The target is ThiS from Synergistota, a small sulfur carrier protein of thiamine biosynthesis. Its sequence is: MIRLKIRPEYADLYGVDESSVLMPSAGETIRDYVVRSGIGKEENILPVVNNRTKPWNYSFSEGDVLEIYPMAASG

The site combines a hydrophobic patch on its strands, charged residues on the neighbouring helices, and the C-terminal tail. The binder is a nanobody (VHH), numbered sequentially along its chain, with this starting sequence: QVQLQESGGGLVQAGGSLRLSCAASGNTSGISRTGWYRQAPGKEREFVAGIGSGSTRYADSVKGRFTISRDNAKNTVYLQMNSLKPEDTAVYYCAAYDSVEREPYWGQGTQVTVSS

This is the structural model for those sequences.
């Protein structure tokens, strides 16, 4: 199981939370997840996995914790 | 490929000020957004401030005390931190989004310690 944590700052800014999006699955990439999830646009998302940055092509492993931060500010 | 280097951290007394710098090097032409994040010991990492092409945004906990700015000629984003409090103690990270490469980049972090 992959745990999803949407940071309050992101949730407030974009009007989403963990209950309003699809959950990530082991074996898929961060980018593939974001595209299907309803969580928002890639450019607005700073993903963190297990308290570390990962490239967008990182594939989730069982037990991973994905956190979603806002990427800076809107353009 | 983009590298981000933070600097300007250190030890300061409560009420004092620091300016953090996030210098970008490499192919920086695609960088569209830069932000500051922080993580205190035993706490989750949190957003602090961000700057885009025409906008800035701040976490509520730092509004009125912190100011983010950009010097495009130096490819550097600054975080001016005034009226510092012990609860501002953390490792501060900068991150940037490259809209051409569609990838984020992170710095390695700089320690800020605010003593009472």
């Amino acid at each position: 199981m992959i745990r999803l944590k949407i940071r309050p700052e992101y949730a407030d800014l974009y009007g989403v939370d963990e209950s309003s999006v699809l959950m990530p699955s082991a074996g898929e990439t961060i980018r593939d997840y974001v595209v299907r999830s309803g969580i928002g646009k890639e450019e607005n998302i700073l993903p963190v996995v297990n308290n570390r940055t990962k490239p967008w092509n990182y594939s989730f492993s069982e037990g991973d914790v994905l956190e979603i931060y806002p990427m800076a500010a809107s353009g | 490929q983009v590298q981000l280097q933070e600097s300007g951290g250190g030890l300061v007394q409560a009420g004092g000020s620091l300016r953090l710098s996030c210098a970008a090097s490499g192919n920086t032409s695609g960088i569209s957004r830069t932000g500051w994040y922080r993580q205190a010991p035993g706490k989750e990492r949190e957003f602090v401030a961000g700057i885009g092409s025409g906008s800035t945004r701040y976490a509520d906990s730092v509004k009125g005390r912190f100011t983010i700015s950009r010097d495009n000629a130096k490819n550097t984003v600054y975080l001016q931190m005034n009226s510092l409090k012990p609860e501002d103690t953390a490792v501060y990270y900068c991150a940037a989004y490259d809209s051409v490469e569609r990838e984020p980049y992170w710095g390695q972090g700089t320690q800020v310690t605010v003593s009472s």

Nothing here has been assayed: all structures and effects on binding are a model's predictions.

At the start, the binder's framework residues Tyr37, Phe47 and Trp106 cover the surface around target Leu46, Tyr69 and Pro70. Arg33 of CDR1 reaches target Glu43, CDR2 follows the target's tail from Ala72 to Gly75, and CDR3 meets target Arg31, Glu42 and Trp56. Each variant carries edits to the binder and is compared with the parent sequence, meaning the best design so far.

Variant 1 combines p.Gly52Pro, p.Ser55Thr, p.Arg57Ser and p.Pro104Arg, and predicted affinity is lower. In the parent sequence, Ser55 and Arg57 hydrogen-bond to the backbone of the target's tail, while Pro104 rests on target Leu46 and Trp56. A charged arginine may suit that nonpolar patch poorly, but the variant cannot be placed reliably and no single edit can be blamed.

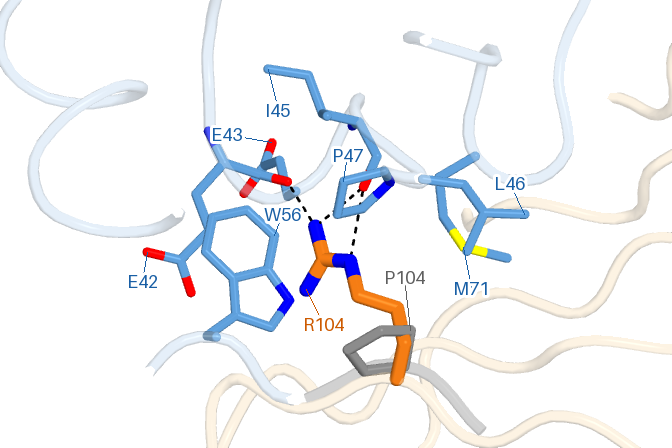
Binder edit p.Pro104Arg near target Leu46, Trp56 and Met71, with the old side chain gray, the new one orange and target residues blue. Here and below, any dashes link polar atoms that lie close in one sampled model; the text follows the consensus of the predictions, so the two can differ.

With p.Ile51Thr, p.Ser53Ala, p.Ala95Val and p.Pro104Ile, variant 2 is expected to be a weaker binder. Binder Ala95 and Pro104 both lie against target Leu46, and Ser53 hydrogen-bonds to the backbone of target Gly75. The branched replacements might crowd that leucine, and alanine lacks serine's hydroxyl, though the new contacts are uncertain.

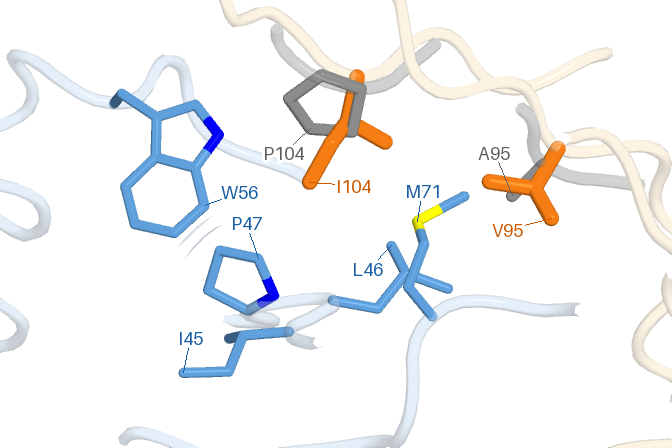
Edits p.Pro104Ile and p.Ala95Val beside target Leu46 and Trp56.

Variant 3 carries p.Arg33Gln, p.Gly35Asp, p.Ile51Leu and p.Thr56Trp, a set predicted to be strongly deleterious. Binder Arg33 forms a salt bridge with target Glu43, which neutral glutamine cannot reproduce. The other three positions only graze target Ala72 or Ala73. No dependable pose emerges to separate the lost charge from the added bulk.

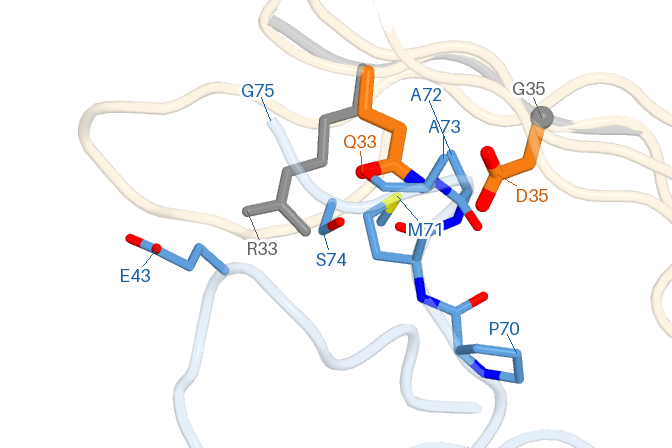
Edits p.Arg33Gln and p.Gly35Asp, overlaid on the parent's pose, near target Glu43 and Pro70 to Gly75.

The single edit p.Glu103Leu in variant 4 lowers predicted affinity. The binder's glutamate pairs with target Arg31, lies against target Trp56 and hydrogen-bonds to that tryptophan's backbone. Leucine's placement is unresolved, but its side chain can make neither polar interaction, which probably explains the loss.

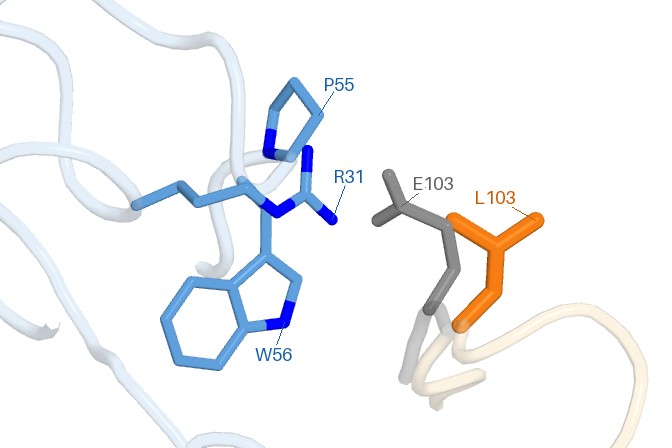
Edit p.Glu103Leu with target Arg31, Pro55 and Trp56.

Variant 5, p.Ile51Phe, is predicted to be deleterious. Ile51 of CDR2 only brushes target Ala72 and Ala73, and the variant has no clear bound arrangement, so contacts do not explain the result. An aromatic ring may disturb the nanobody's own packing.

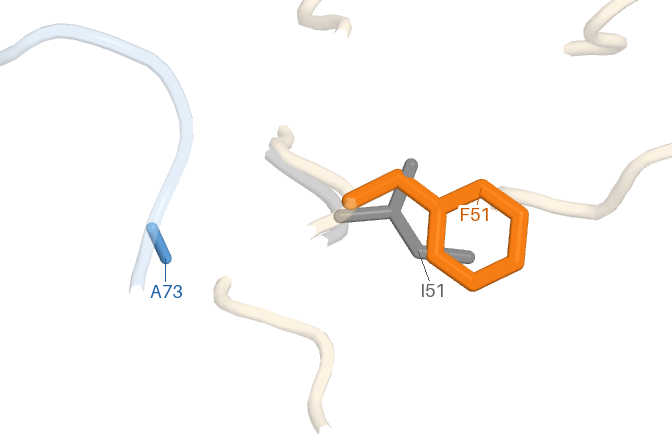
Edit p.Ile51Phe next to target Ala73.

For variant 6, p.Arg33Phe, predicted affinity is much lower. Besides its salt bridge, binder Arg33 hydrogen-bonds to target Asn44 and to the backbone of target Glu43 and Ala73. Phenylalanine has neither charge nor side-chain donors, so size alone seems insufficient here, although the ring's position is uncertain.

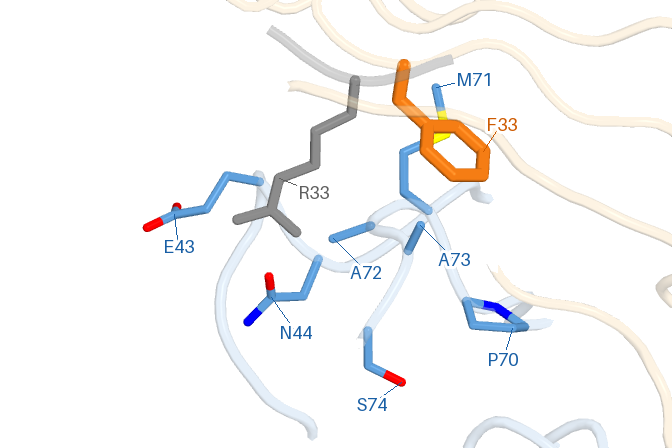
Edit p.Arg33Phe among target Glu43, Asn44 and Pro70 to Ser74.

Variant 7 brings together p.Ser55Gln, p.Ala96Trp, p.Glu103Gln and p.Pro104Tyr, and the modelled interface deteriorates. Glutamine removes the charge with which binder Glu103 meets target Arg31, while large rings replace compact residues near target Met71, Leu46 and Trp56. Either change could matter, and there is no trustworthy pose to decide between them.

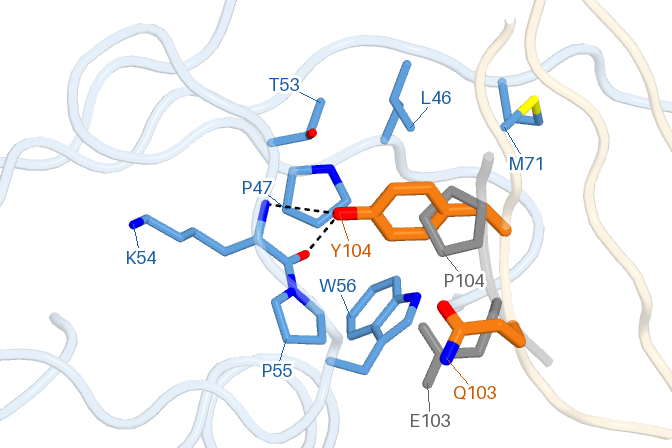
Edits p.Pro104Tyr and p.Glu103Gln near target Leu46, Pro55 and Trp56.

Variant 8, p.Ile51Asp, is expected to be a weaker binder. The isoleucine has little contact with the target to lose, and the aspartate's contacts cannot be established. This position usually faces into a nanobody's fold, so the cost of both aspartate and phenylalanine may come from poorer support for CDR2.

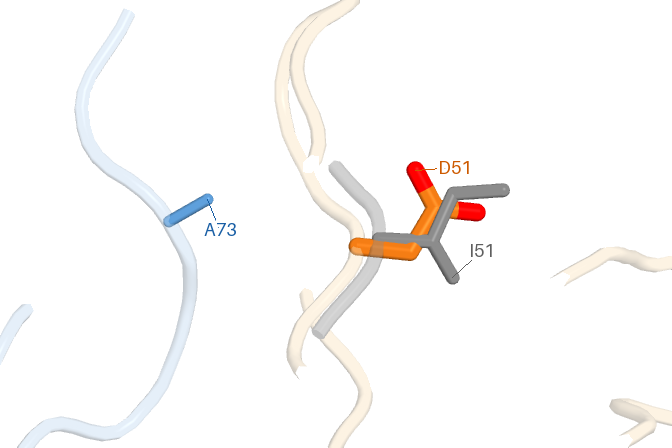
Edit p.Ile51Asp beside target Ala73.

In variant 9, p.Gly35Ser, the modelled interface deteriorates sharply. Binder Gly35 lightly touches target Ala72, and with serine the complex is no longer predicted with confidence. One reading is that the target's tail passes too close to leave room for even a small side chain.

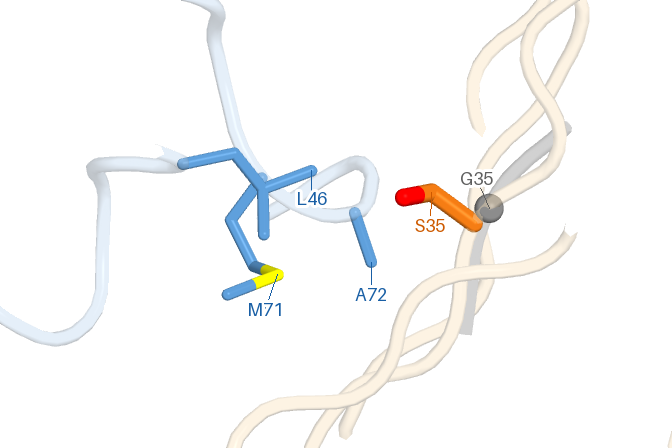
Edit p.Gly35Ser with target Leu46, Met71 and Ala72.

Variant 10 introduces p.Arg102Leu, and predicted affinity is lower. Binder Arg102 forms a salt bridge with target Glu42 and a hydrogen bond from its backbone to target Arg31. Leucine, whose contacts are unresolved, removes both the salt bridge and any repulsion between the arginines. The attraction apparently matters more.

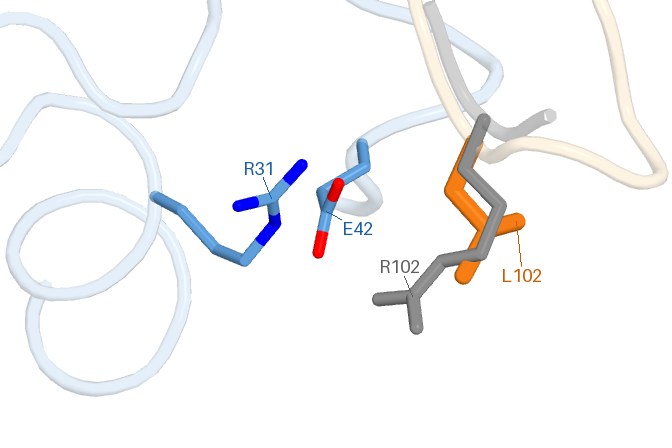
Edit p.Arg102Leu near target Arg31 and Glu42.

Together, p.Thr34Ser, p.Gly52Asn, p.Ser53Gly and p.Glu103Asn in variant 11 are predicted to be deleterious. In the parent sequence, the first three positions border the target's tail and Glu103 spans target Arg31 and Trp56. A neutral residue at binder position 103 may contribute, as leucine suggests, but the edits are confounded and the new pose is unreliable.

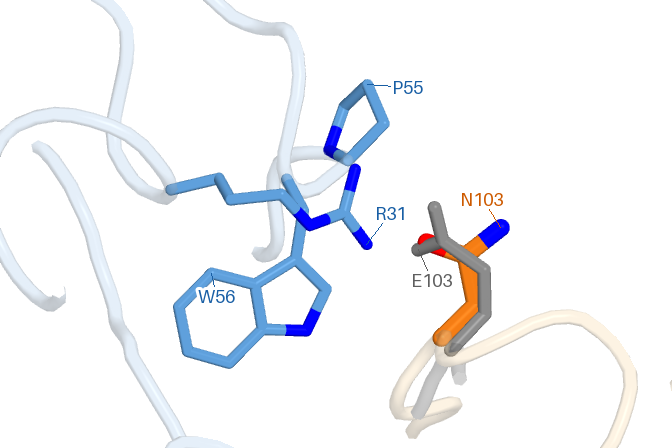
Edit p.Glu103Asn beside target Arg31, Pro55 and Trp56.

Variant 12 combines p.Ser53Gly, p.Ser55His, p.Glu103Asp and p.Pro104Gly, and predicted affinity is higher. Binder His55 lies against target Ala73 and Gly75, replacing serine's hydrogen bond to the backbone of target Ser74, while Gly53 makes no lasting contact. Binder Asp103 keeps the hydrogen bond to target Trp56 but gives up the packing there and the salt bridge to target Arg31. Binder Gly104 merely skims the tryptophan.

Elsewhere, binder Arg33 loses its hydrogen bonds but gains contact with target Ala72, and binder Tyr97 and Arg102 settle against target Glu42 and Arg31, respectively. Histidine's broad ring or a more flexible CDR3 may improve the fit, though no edit is isolated. All four are carried into the new parent sequence.

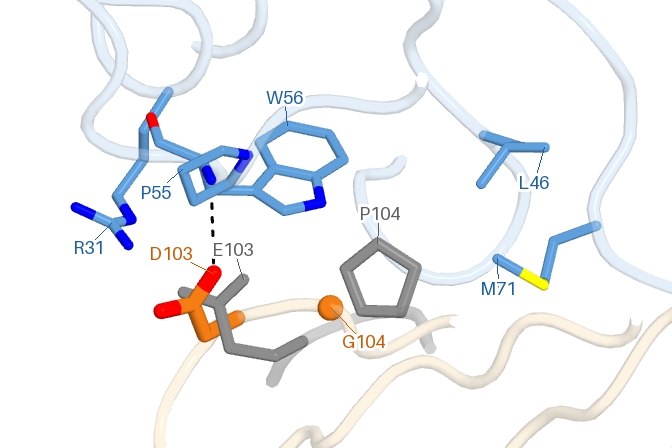
Edits p.Glu103Asp and p.Pro104Gly with target Arg31, Leu46 and Trp56.

Variant 13, p.His55Pro, is predicted to be neutral. Where histidine rests on target Ala73 and Gly75, proline only grazes the alanine. This suggests that the ring's packing contributes little on its own. The parent sequence keeps His55.

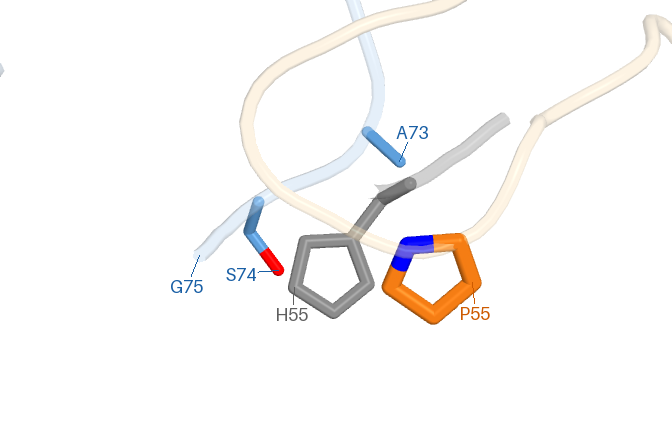
Edit p.His55Pro along target Ala73, Ser74 and Gly75.

With p.Ala96Tyr, variant 14 is expected to be a weaker binder. Alanine and tyrosine both make only marginal contact with target Met71, so the contacts offer no explanation. The larger residue may fit poorly within the nanobody at the base of CDR3.

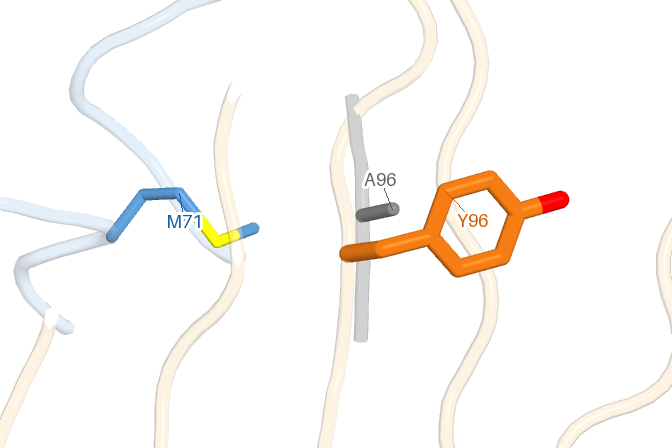
Edit p.Ala96Tyr near target Met71.

Variant 15, p.Gly50Pro, has much lower predicted affinity. Binder Gly50 lightly touches target Met71 to Ala73. Proline presses against target Ala72, while binder Arg57 loses its contact with target Ala73. The rigid ring may displace the tail or strain the binder's strand, so closer contact need not mean a better fit.

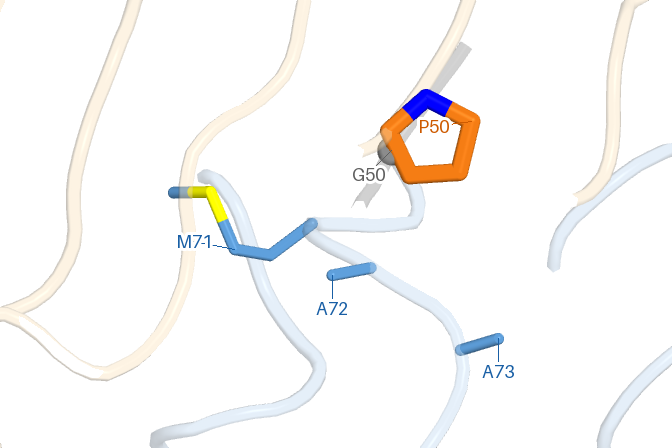
Edit p.Gly50Pro beside target Met71, Ala72 and Ala73.

In variant 16, p.Arg33Met, p.Ile51Leu, p.Arg57Val and p.Glu101Tyr are predicted to be strongly deleterious. In the parent sequence, Arg33 now lies against target Glu43, Met71 and Ala72, and Arg57 against target Leu13 and Ala73; the other two positions hardly engage. The new contacts are uncertain, but losing Arg33 is a plausible cause, given the effect of p.Arg33Phe alone.

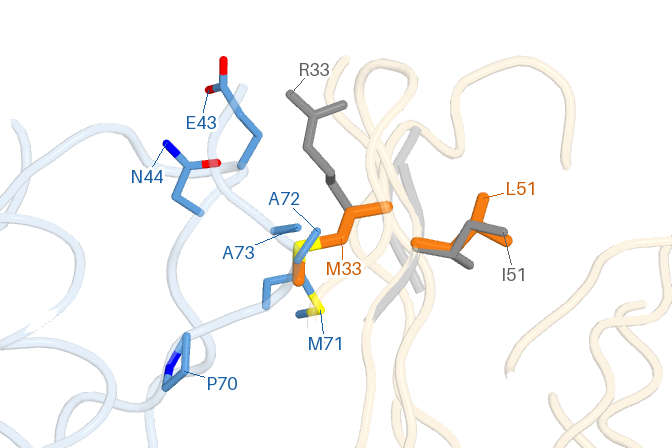
Edits p.Arg33Met and p.Ile51Leu, overlaid on the parent's pose, near target Glu43, Met71 and Ala72.

Variant 17 carries p.Ser29Asp, p.Gly52Asn, p.Glu101Ser and p.Gly104Pro, and the modelled interface deteriorates greatly. Binder Asn52 adds a hydrogen bond to the backbone of target Ala73, Pro104 again covers target Leu46 and Trp56, and Asp29 and Ser101 make no stable contact. Meanwhile, binder Arg33, Arg102 and Trp106 lose packing against target Ala72, Arg31 and Lys54, respectively, although the framework gains contact with that alanine. Replacing the glycines may restrict the loops, but these mixed changes do not account for so large a decline.

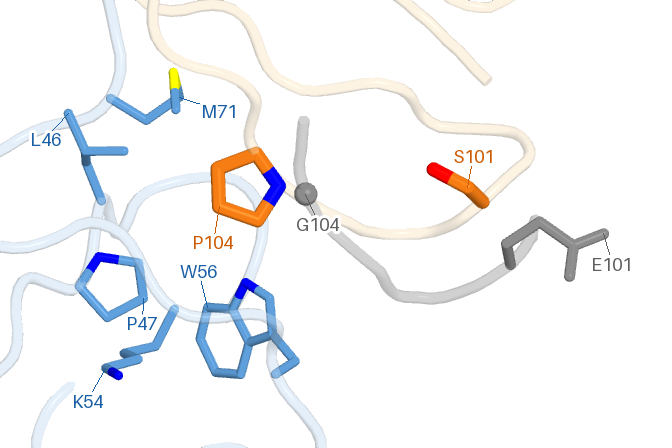
Edits p.Gly104Pro and p.Glu101Ser with target Leu46, Lys54 and Trp56.

Variant 18, p.Arg57Leu, is predicted to be beneficial. Arginine contacts target Leu13 and Ala73, whereas leucine contacts target Leu13 and Ala72. These partners are nonpolar and the arginine has no salt bridge, so leucine probably supplies the packing without the cost of partly burying a charge. The edit joins the parent sequence.

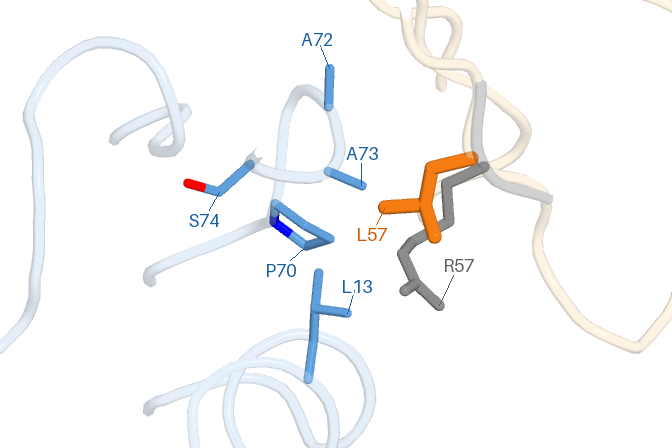
Edit p.Arg57Leu among target Leu13, Pro70, Ala72 and Ala73.

Variant 19, p.Arg33Ile, is expected to be a much weaker binder. Binder Arg33 lies along target Glu43 and Met71, while the isoleucine variant cannot be positioned with confidence. A short, branched side chain probably lacks both the reach and the positive charge that suit this acidic edge.

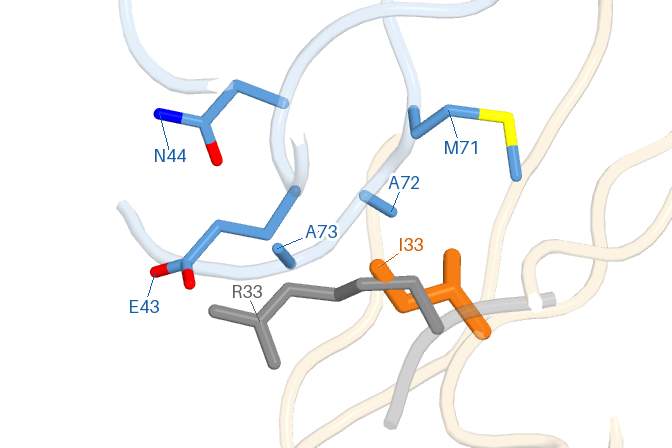
Edit p.Arg33Ile near target Glu43, Asn44 and Met71.

The best design overall is variant 18, which carries p.Ser53Gly, p.Ser55His, p.Arg57Leu, p.Glu103Asp and p.Pro104Gly. Its interface is confidently modelled, and its predicted affinity is much higher than that of the starting design. Its sequence is: QVQLQESGGGLVQAGGSLRLSCAASGNTSGISRTGWYRQAPGKEREFVAGIGGGHTLYADSVKGRFTISRDNAKNTVYLQMNSLKPEDTAVYYCAAYDSVERDGYWGQGTQVTVSS

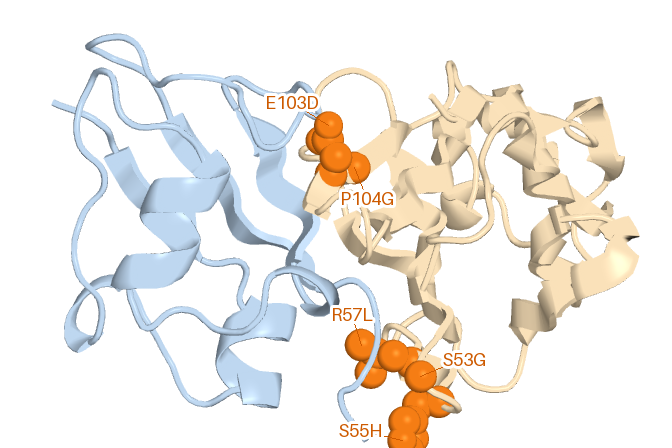
The final complex, with the target pale blue, the binder pale orange and side chains that differ from the start as orange spheres.

Against this target, the predictions favor a binder with charged residues at the edges of the site and a nonpolar face that leaves room for the tail. The clearest preference is for Arg33 beside target Glu43, since every variant replacing it has much lower predicted affinity. They also favor Arg102 opposite target Glu42, an acidic residue at position 103 near the backbone of target Trp56, and leucine at position 57 against target Leu13. Binder Gly53, Asp103 and Gly104 are supported only as part of a group, and position 55 accepts either histidine or proline.

The binder's aromatic Tyr37, Phe47, Tyr97 and Trp106 provide much of the modelled packing, and its Glu44 pairs with target Lys5 and Arg7, although no variant tests these positions. The predictions argue against replacing binder Gly35 or Gly50 next to the tail, changing Ile51, enlarging Ala96, or removing the charges at positions 33, 102 and 103.